Student: How does a binder grip a site where greasy leucine and phenylalanine side chains lie among charged groups, polar side chains and exposed backbone? The target is a bacterial anti-sigma factor antagonist, and the binder is a nanobody, numbered sequentially along its chain rather than by an antibody scheme.

Target sequence: MDIRSAGDVKIPVIIPRVDAHTAKEVEAKLNDLVNGGSKRIVCDFSQNDYISSAGLRVFLQMLKIMQKSGGKIVLCSLKPQVKEVFDMAGFSQLFRIFDTEEDAVKEL

Starting nanobody: QVQLVESGGGLVQAGGSLRLSCTASGYTFSELSLAWYRQAPGKERELVAAISSEGFTNYADSVKGRFTISRDNTKNTVSLQMDSLKPEDTAVYYCNALALSGDSPDSEKFWGQGTQVTVSS

Predicted starting complex, target first:
Amino acid sequence: MDIRSAGDVKIPVIIPRVDAHTAKEVEAKLNDLVNGGSKRIVCDFSQNDYISSAGLRVFLQMLKIMQKSGGKIVLCSLKPQVKEVFDMAGFSQLFRIFDTEEDAVKEL
Amino acid sequence: QVQLVESGGGLVQAGGSLRLSCTASGYTFSELSLAWYRQAPGKERELVAAISSEGFTNYADSVKGRFTISRDNTKNTVSLQMDSLKPEDTAVYYCNALALSGDSPDSEKFWGQGTQVTVSS
Repeated sequence: MDIRSAGDVKIPVIIPRVDAHTAKEVEAKLNDLVNGGSKRIVCDFSQNDYISSAGLRVFLQMLKIMQKSGGKIVLCSLKPQVKEVFDMAGFSQLFRIFDTEEDAVKEL
Repeated sequence: QVQLVESGGGLVQAGGSLRLSCTASGYTFSELSLAWYRQAPGKERELVAAISSEGFTNYADSVKGRFTISRDNTKNTVSLQMDSLKPEDTAVYYCNALALSGDSPDSEKFWGQGTQVTVSS
């Protein structure tokens, strides 16, 4: 999983398929960012085609961690089929979701 | 446990307006994330509009520019202002609340009973 930077904003590029196996790797990488002191995270979903319930749980846990530490985590560039999953899972009422990475970074 | 009570549904002519309201109790309202969903006959339930505990909004493409979600933390209400209504907006509208508590992503989802909105041509 690639991680880009824009100043102090970290931009993990979410892998195409987040399932029960790959969710653990995504979680480990996100935890490394937080443990490294990252306070501003933009999750780039432009390459993501699929997310399981295990994957959703990872992002919910990260939201709770970031809220507790005073940091921010937002999502961007969701494909329509993934956006529908996020809508029904309640992510659209929990997360800021931006159309583009540029908009997300600008608002952080 | 969160209790949600919707109101404001009804019959309206196309081009008209309605305002839905949902009152929440049984939790600290300012910590809830809130949404309106709708379900038309023979269709799956779909998101209409969402507002986070921080006040950020997300809208379905089909309602952008016509609907406005808002929250009033002093009255424990979330509202949906629906303008320029179309017959295609006819559905049962459901209030939804999500509380982040514990370590479970699914632990605290709550639904209202639904309120009917009918838009006649």

Tutor: It has to cover the hydrophobic patches while offering hydrogen bonds to any polar groups it buries. Every structure and binding outcome here is computed, not measured.

In the starting design, the nanobody's Ser33 in CDR1, framework Tyr37 and Asn96 in CDR3 hydrogen-bond to target Gln93. CDR2 lies against target Ser92 and Arg96, while CDR3 reaches the target helix carrying Leu60, Leu63 and Lys64.

Student: The first trial changes the nanobody's serine 33 to proline, phenylalanine 56 to glycine and proline 105 to valine. What happens?

Tutor: A large predicted loss, with no reliable placement of the binder. Proline lacks the hydroxyl and backbone NH that serine can offer target Gln93, and glycine removes the ring resting on target Arg96. Pro105's fit against target Arg57 and Leu60 may suffer too.

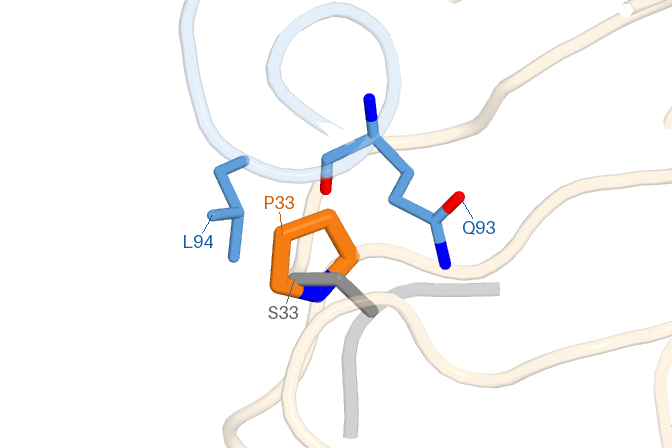
Serine 33 to proline, overlaid on the earlier pose, with the old side chain gray, the new one orange, and target Gln93 and Leu94 blue. Here and below, any dashes link polar atoms that lie close in one sampled model; the discussion ignores those that don't recur across predictions.

Student: What about alanine 35 to asparagine, serine 53 to isoleucine and glutamate 54 to threonine?

Tutor: That variant is much less likely to bind, by the model, and has no dependable pose. Framework Ala35 sits against target Gln93, while the two CDR2 residues make little contact. Asparagine may crowd that glutamine, though the mutations cannot be separated.

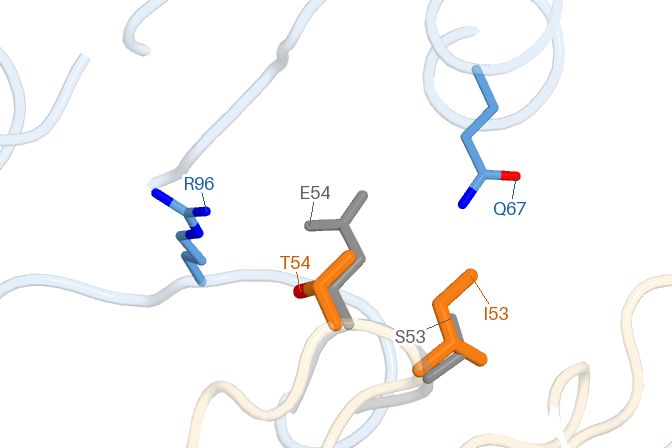
Glutamate 54 to threonine and serine 53 to isoleucine, overlaid on the earlier pose, with target Gln67 and Arg96.

Student: And asparagine 58 to leucine with proline 105 to tyrosine?

Tutor: The pair is expected to hurt badly, and no convincing complex emerges. Asn58 in CDR2 hydrogen-bonds to the target backbone at Ser92 and Phe95, which a leucine side chain cannot do. Tyrosine also replaces a compact, rigid CDR3 residue with a bulky one.

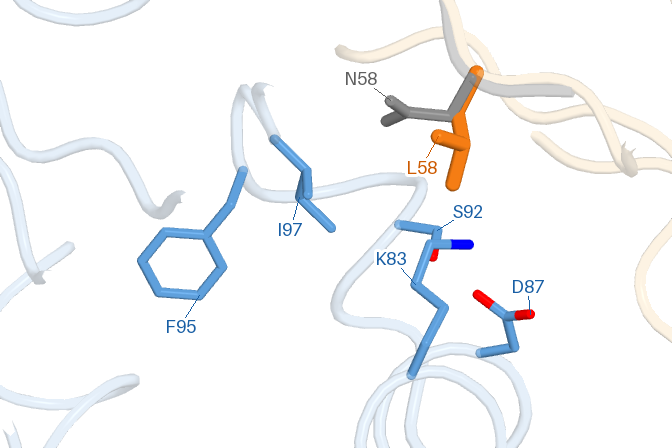
Asparagine 58 to leucine, overlaid on the earlier pose, with target Ser92 and Phe95.

Student: How do alanine 50 to leucine and leucine 98 to tyrosine fare?

Tutor: Binding is predicted to be far weaker, with the pose unresolved. Ala50 in CDR2 and Leu98 in CDR3 both press against target Gln93 and its neighbours. Both replacements are larger, so space there may be tight.

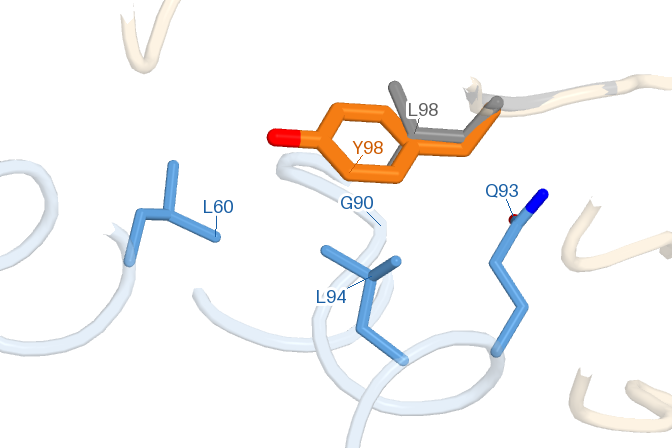
Leucine 98 to tyrosine, overlaid on the earlier pose, with target Gly90, Gln93 and Leu94.

Student: What about serine 52 to threonine and glutamate 54 to aspartate?

Tutor: A predicted gain, and this becomes the best design so far. In CDR2, Ser52 only grazes the target, whereas threonine, with its extra methyl, rests on target Leu94. Glu54 has no steady partner, but the shorter aspartate forms a salt bridge with target Arg96. The binder's Phe56 also picks up target Phe98. Either mutation could be responsible, and both carry forward.

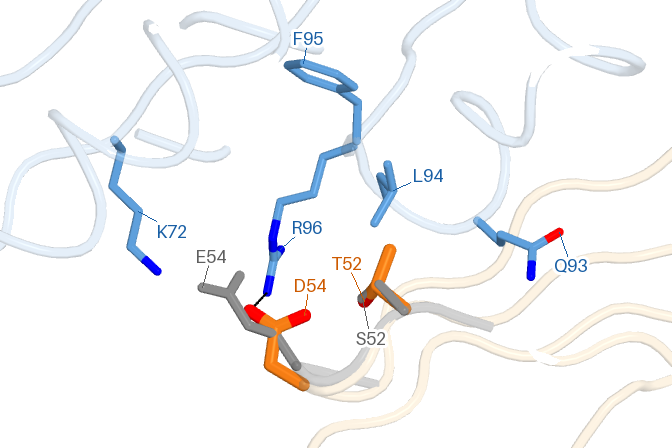
Serine 52 to threonine and glutamate 54 to aspartate, with target Leu94 and Arg96.

Student: Suppose we return threonine 52 to serine and change lysine 109 to arginine?

Tutor: Predicted binding is about the same, so neither is kept. Serine gives up the contact with target Leu94. In CDR3, arginine preserves lysine's hydrogen bond to the backbone of target Met88 but loses its packing against target Ala89.

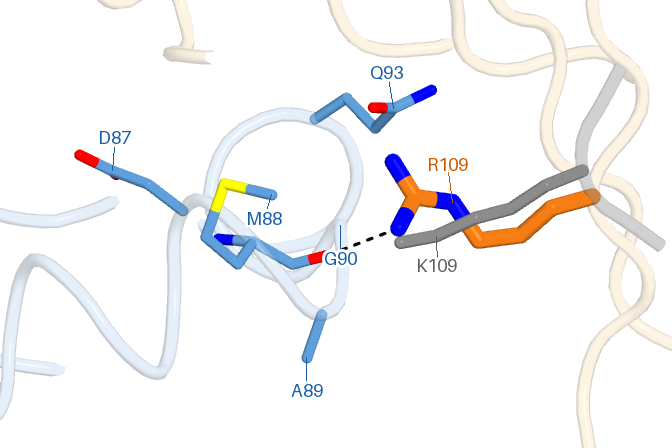
Lysine 109 to arginine, with target Met88 and Ala89.

Student: Next come alanine 50 to asparagine, serine 104 to aspartate and proline 105 to aspartate.

Tutor: Together they make binding much less likely, by the model, which finds no trustworthy pose. Asparagine may be too big for Ala50's place beside target Ser92 and Gln93. The two CDR3 positions lightly brush target Leu60, probably a poor neighbour for carboxylates.

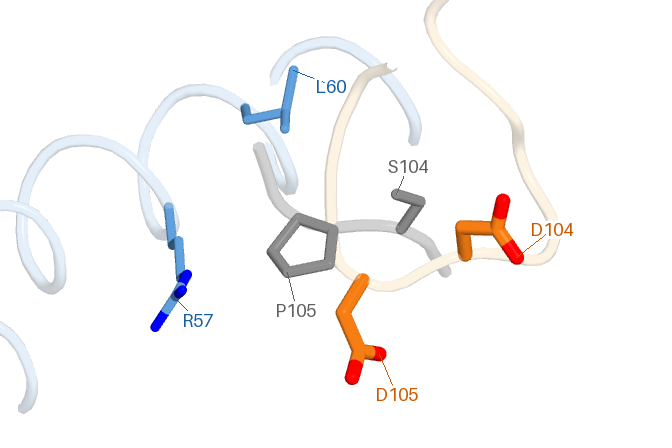
Proline 105 to aspartate and serine 104 to aspartate, overlaid on the earlier pose, with target Arg57 and Leu60.

Student: What do phenylalanine 56 to methionine and serine 107 to valine do?

Tutor: They bring a large predicted loss. Methionine keeps the ring's target partners, Arg96 and Phe98, and adds Ile97, while valine in CDR3 newly reaches target Leu60 and Leu94. However, the binder's Thr52 leaves that Leu94, and its Asn58 loses the hydrogen bond to target Phe95. These mixed changes do not readily explain so steep a drop.

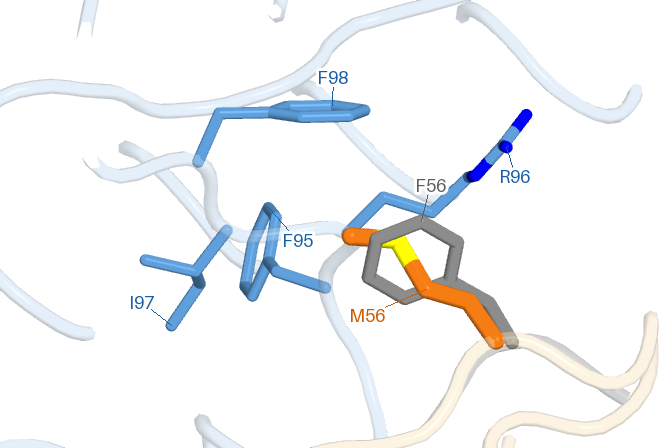
Phenylalanine 56 to methionine, with target Arg96, Ile97 and Phe98.

Student: And threonine 52 to serine with aspartate 106 to arginine?

Tutor: This variant is predicted to bind far more weakly. Asp106 in CDR3 forms a salt bridge with target Arg57, whereas arginine brings a like charge and finds no steady partner. Serine again loses target Leu94, but it is tolerated in the earlier pairing, so the charge reversal is the likelier cause.

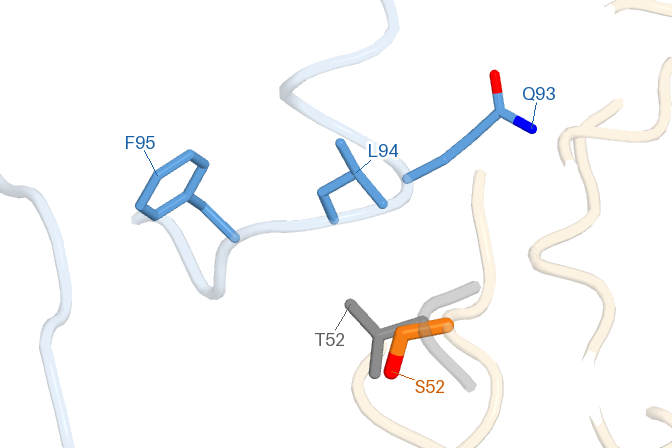
Threonine 52 to serine, with target Gln93, Leu94 and Phe95.

Student: What about threonine 52 to tryptophan, asparagine 58 to tyrosine and aspartate 106 to tyrosine?

Tutor: These are expected to hurt greatly. The binder adopts a different pose, with Trp52 against target Ser53, Arg57, Leu60 and Phe91, and its Tyr58 against target Leu60 and Lys64. Asn58's bonds to the target backbone and Asp106's salt bridge disappear. Perhaps the original arrangement cannot accommodate the rings.

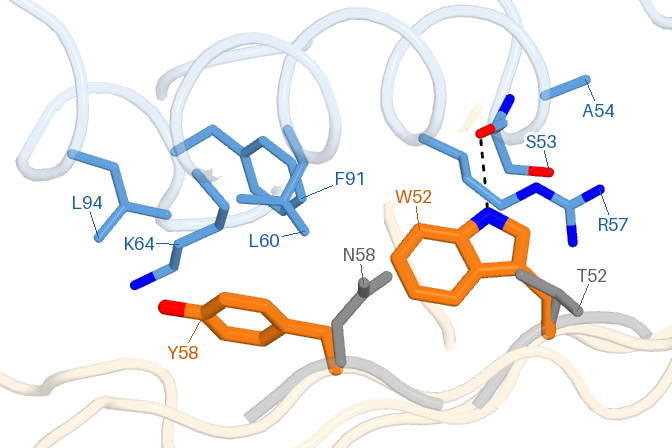
Threonine 52 to tryptophan and asparagine 58 to tyrosine, with the old binder overlaid on the new pose beside target Arg57, Leu60 and Lys64.

Student: Then serine 33 to leucine, aspartate 103 to histidine and aspartate 106 to arginine?

Tutor: Another large predicted loss, again in an altered pose. Leucine gives up serine's hydrogen bonds to target Gln93 and merely skims the area around target Met88. Position 103 loses its faint contact with target Lys64, and the bridge to target Arg57 is gone. Losing those polar anchors may let the binder shift.

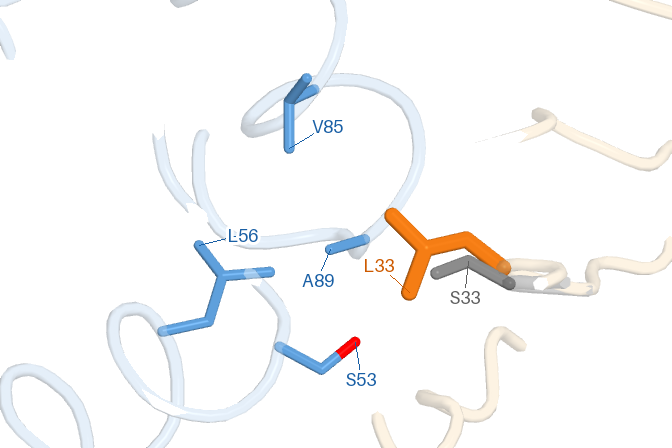
Serine 33 to leucine, with the old binder overlaid on the new pose beside target Leu56, Val85 and Ala89.

Student: How about alanine 35 to asparagine with lysine 109 to phenylalanine?

Tutor: By the model, binding is far less likely, and the placement is uncertain. Phenylalanine's side chain cannot replace lysine's hydrogen bond to target Met88. Both variants carrying Asn35 fare poorly, which fits crowding at target Gln93 without proving it.

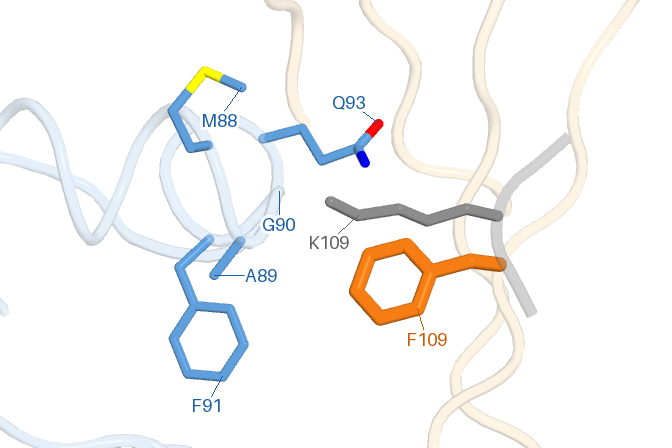
Lysine 109 to phenylalanine, with target Met88, Ala89 and Gly90.

Student: And phenylalanine 56 to tyrosine with leucine 100 to isoleucine?

Tutor: The pair is predicted to bind more weakly, though the drop is less severe. Tyrosine holds target Arg96 but loses target Phe98. In CDR3, isoleucine stays on target Lys64 and trades target Leu60 and Leu63 for Leu94. Either change in packing could matter.

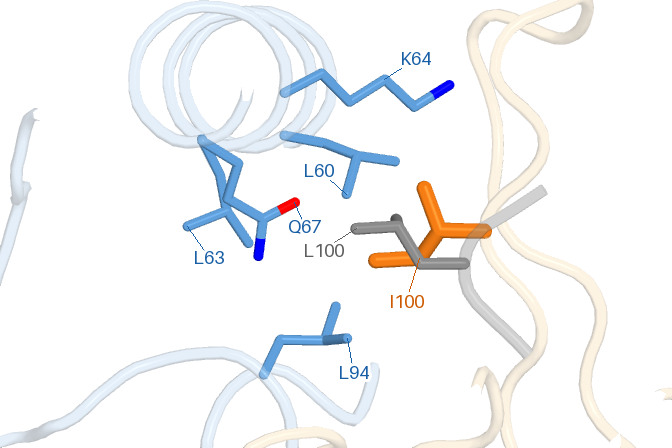
Leucine 100 to isoleucine, with target Leu60, Leu63, Lys64 and Leu94.

Student: What follows from serine 33 to glycine, phenylalanine 56 to leucine and asparagine 58 to leucine?

Tutor: A large predicted loss, with no settled pose. The binder sheds a hydroxyl beside target Gln93, a ring on target Arg96 and Phe98, and an amide that bonds to the target backbone. The trial cannot say which matters most.

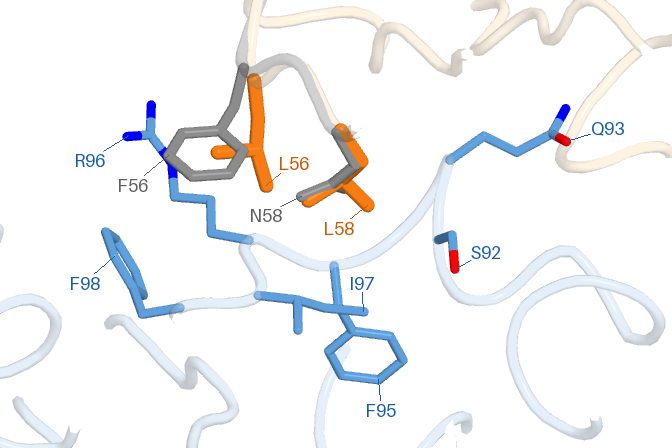
Phenylalanine 56 to leucine and asparagine 58 to leucine, overlaid on the earlier pose, with target Ser92, Arg96 and Phe98.

Student: Next are leucine 98 to threonine, alanine 99 to arginine and lysine 109 to glutamine.

Tutor: These CDR3 mutations are expected to help, and all three enter the best design so far. Leu98 simply lies against target Gln93 and Leu94, while threonine keeps the leucine contact and hydrogen-bonds to the glutamine. Position 99 has no steady contact either way, and Gln109 loses lysine's bond to target Met88. The binder's Ser33, Ala50 and Thr52 also give up some contact. The new hydrogen bond may outweigh all this, but no variant isolates it.

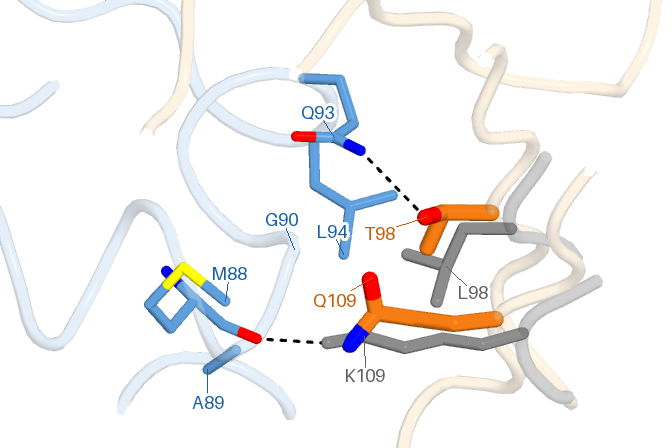
Leucine 98 to threonine and lysine 109 to glutamine, with target Met88, Gln93 and Leu94.

Student: What about threonine 52 to serine, phenylalanine 56 to isoleucine and glutamine 109 to lysine?

Tutor: Predicted binding is much weaker, and no reliable complex forms. Positions 52 and 109 touch the target only lightly here and return to residues tolerated before. Suspicion therefore falls on isoleucine, whose branched shape may not replace a flat ring against target Arg96 and Phe98.

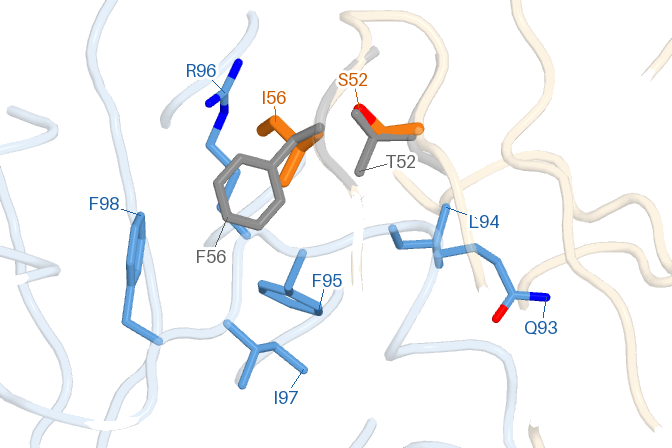
Phenylalanine 56 to isoleucine and threonine 52 to serine, overlaid on the earlier pose, with target Leu94, Arg96 and Phe98.

Student: And serine 33 to glycine with serine 107 to glycine?

Tutor: This design is predicted to bind more tightly and becomes the best design so far. Gly33 loses serine's hydrogen bond to the backbone of target Gln93, and Gly107 keeps only serine's faint contact with target Leu60. The binder's Ala50 regains target Ser92, while its Asn58 loses a bond there. The contacts do not explain the gain, though glycine's flexibility might let the loops settle more comfortably.

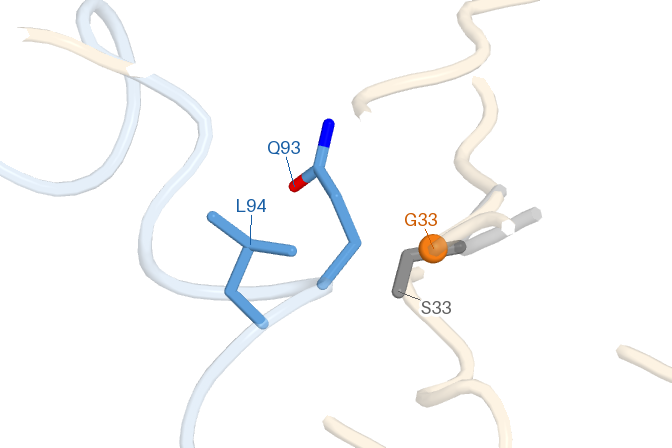
Serine 33 to glycine, with target Gln93 and Leu94.

Student: How do asparagine 58 to glycine and leucine 100 to isoleucine fare?

Tutor: The prediction is essentially unchanged, and neither is adopted. By now Asn58 hardly reaches the target, so glycine may have little to lose. Isoleucine this time retains target Leu60, Leu63 and Lys64 and adds Leu94, suggesting that its fit depends on the surrounding design.

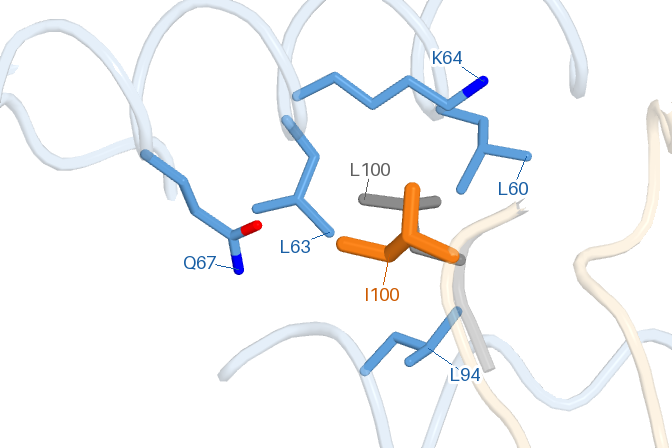
Leucine 100 to isoleucine, with target Leu60, Leu63, Lys64 and Leu94.

Student: What about phenylalanine 56 to glutamate with leucine 100 to glycine?

Tutor: They are expected to hurt severely, leaving the binder without a credible pose. Glutamate could in principle pair with target Arg96, but it lacks the ring that also covers target Phe98. Glycine removes the side chain lying on target Leu60, Leu63 and Lys64. Stripping both hydrophobic patches is a plausible cause.

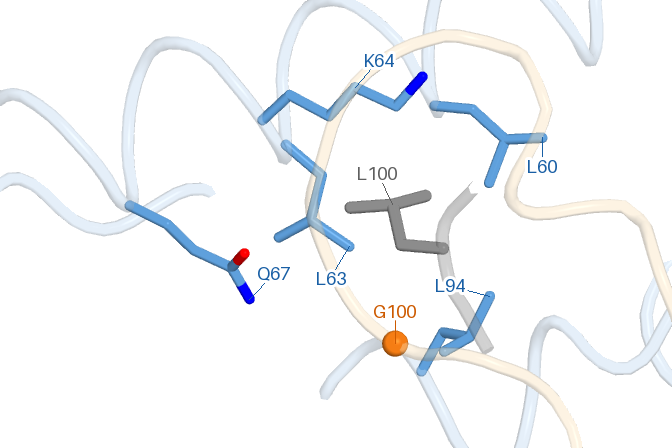
Leucine 100 to glycine, overlaid on the earlier pose, with target Leu60, Leu63 and Lys64.

Student: Which design is best overall?

Tutor: The one combining serine 33 to glycine, serine 52 to threonine, glutamate 54 to aspartate, leucine 98 to threonine, alanine 99 to arginine, serine 107 to glycine and lysine 109 to glutamine. By the model, it is far more likely to bind than the start, and its interface is confidently predicted.

Final nanobody: QVQLVESGGGLVQAGGSLRLSCTASGYTFSELGLAWYRQAPGKERELVAAITSDGFTNYADSVKGRFTISRDNTKNTVSLQMDSLKPEDTAVYYCNATRLSGDSPDGEQFWGQGTQVTVSS

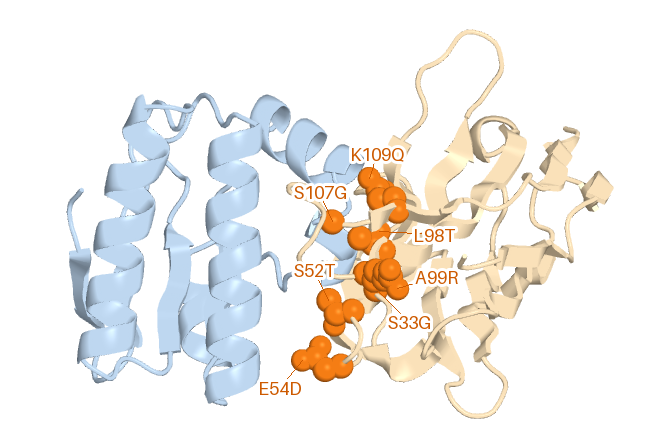
The whole final complex, with the target pale blue, the binder pale orange and the side chains that differ from the start as orange spheres.

Student: So what does this target want from a binder?

Tutor: The predictions favor surrounding target Gln93 with hydrogen-bonding partners, here the binder's Tyr37, Asn96 and Thr98, while keeping positions 33, 35 and 50 small. In CDR2, they favor threonine at 52 against target Leu94, aspartate at 54 paired with target Arg96, and phenylalanine at 56 across target Arg96 and Phe98. In CDR3, they favor a branched hydrophobic residue at 100 on target Leu60, Leu63 and Lys64, and retaining Pro105 and Asp106 near target Arg57.

They disfavor added bulk around target Gln93, replacing the binder's Phe56, and a positive charge at 106. Extra contacts alone do not ensure a predicted gain, and because every trial combines mutations, each preference for a single position remains an inference.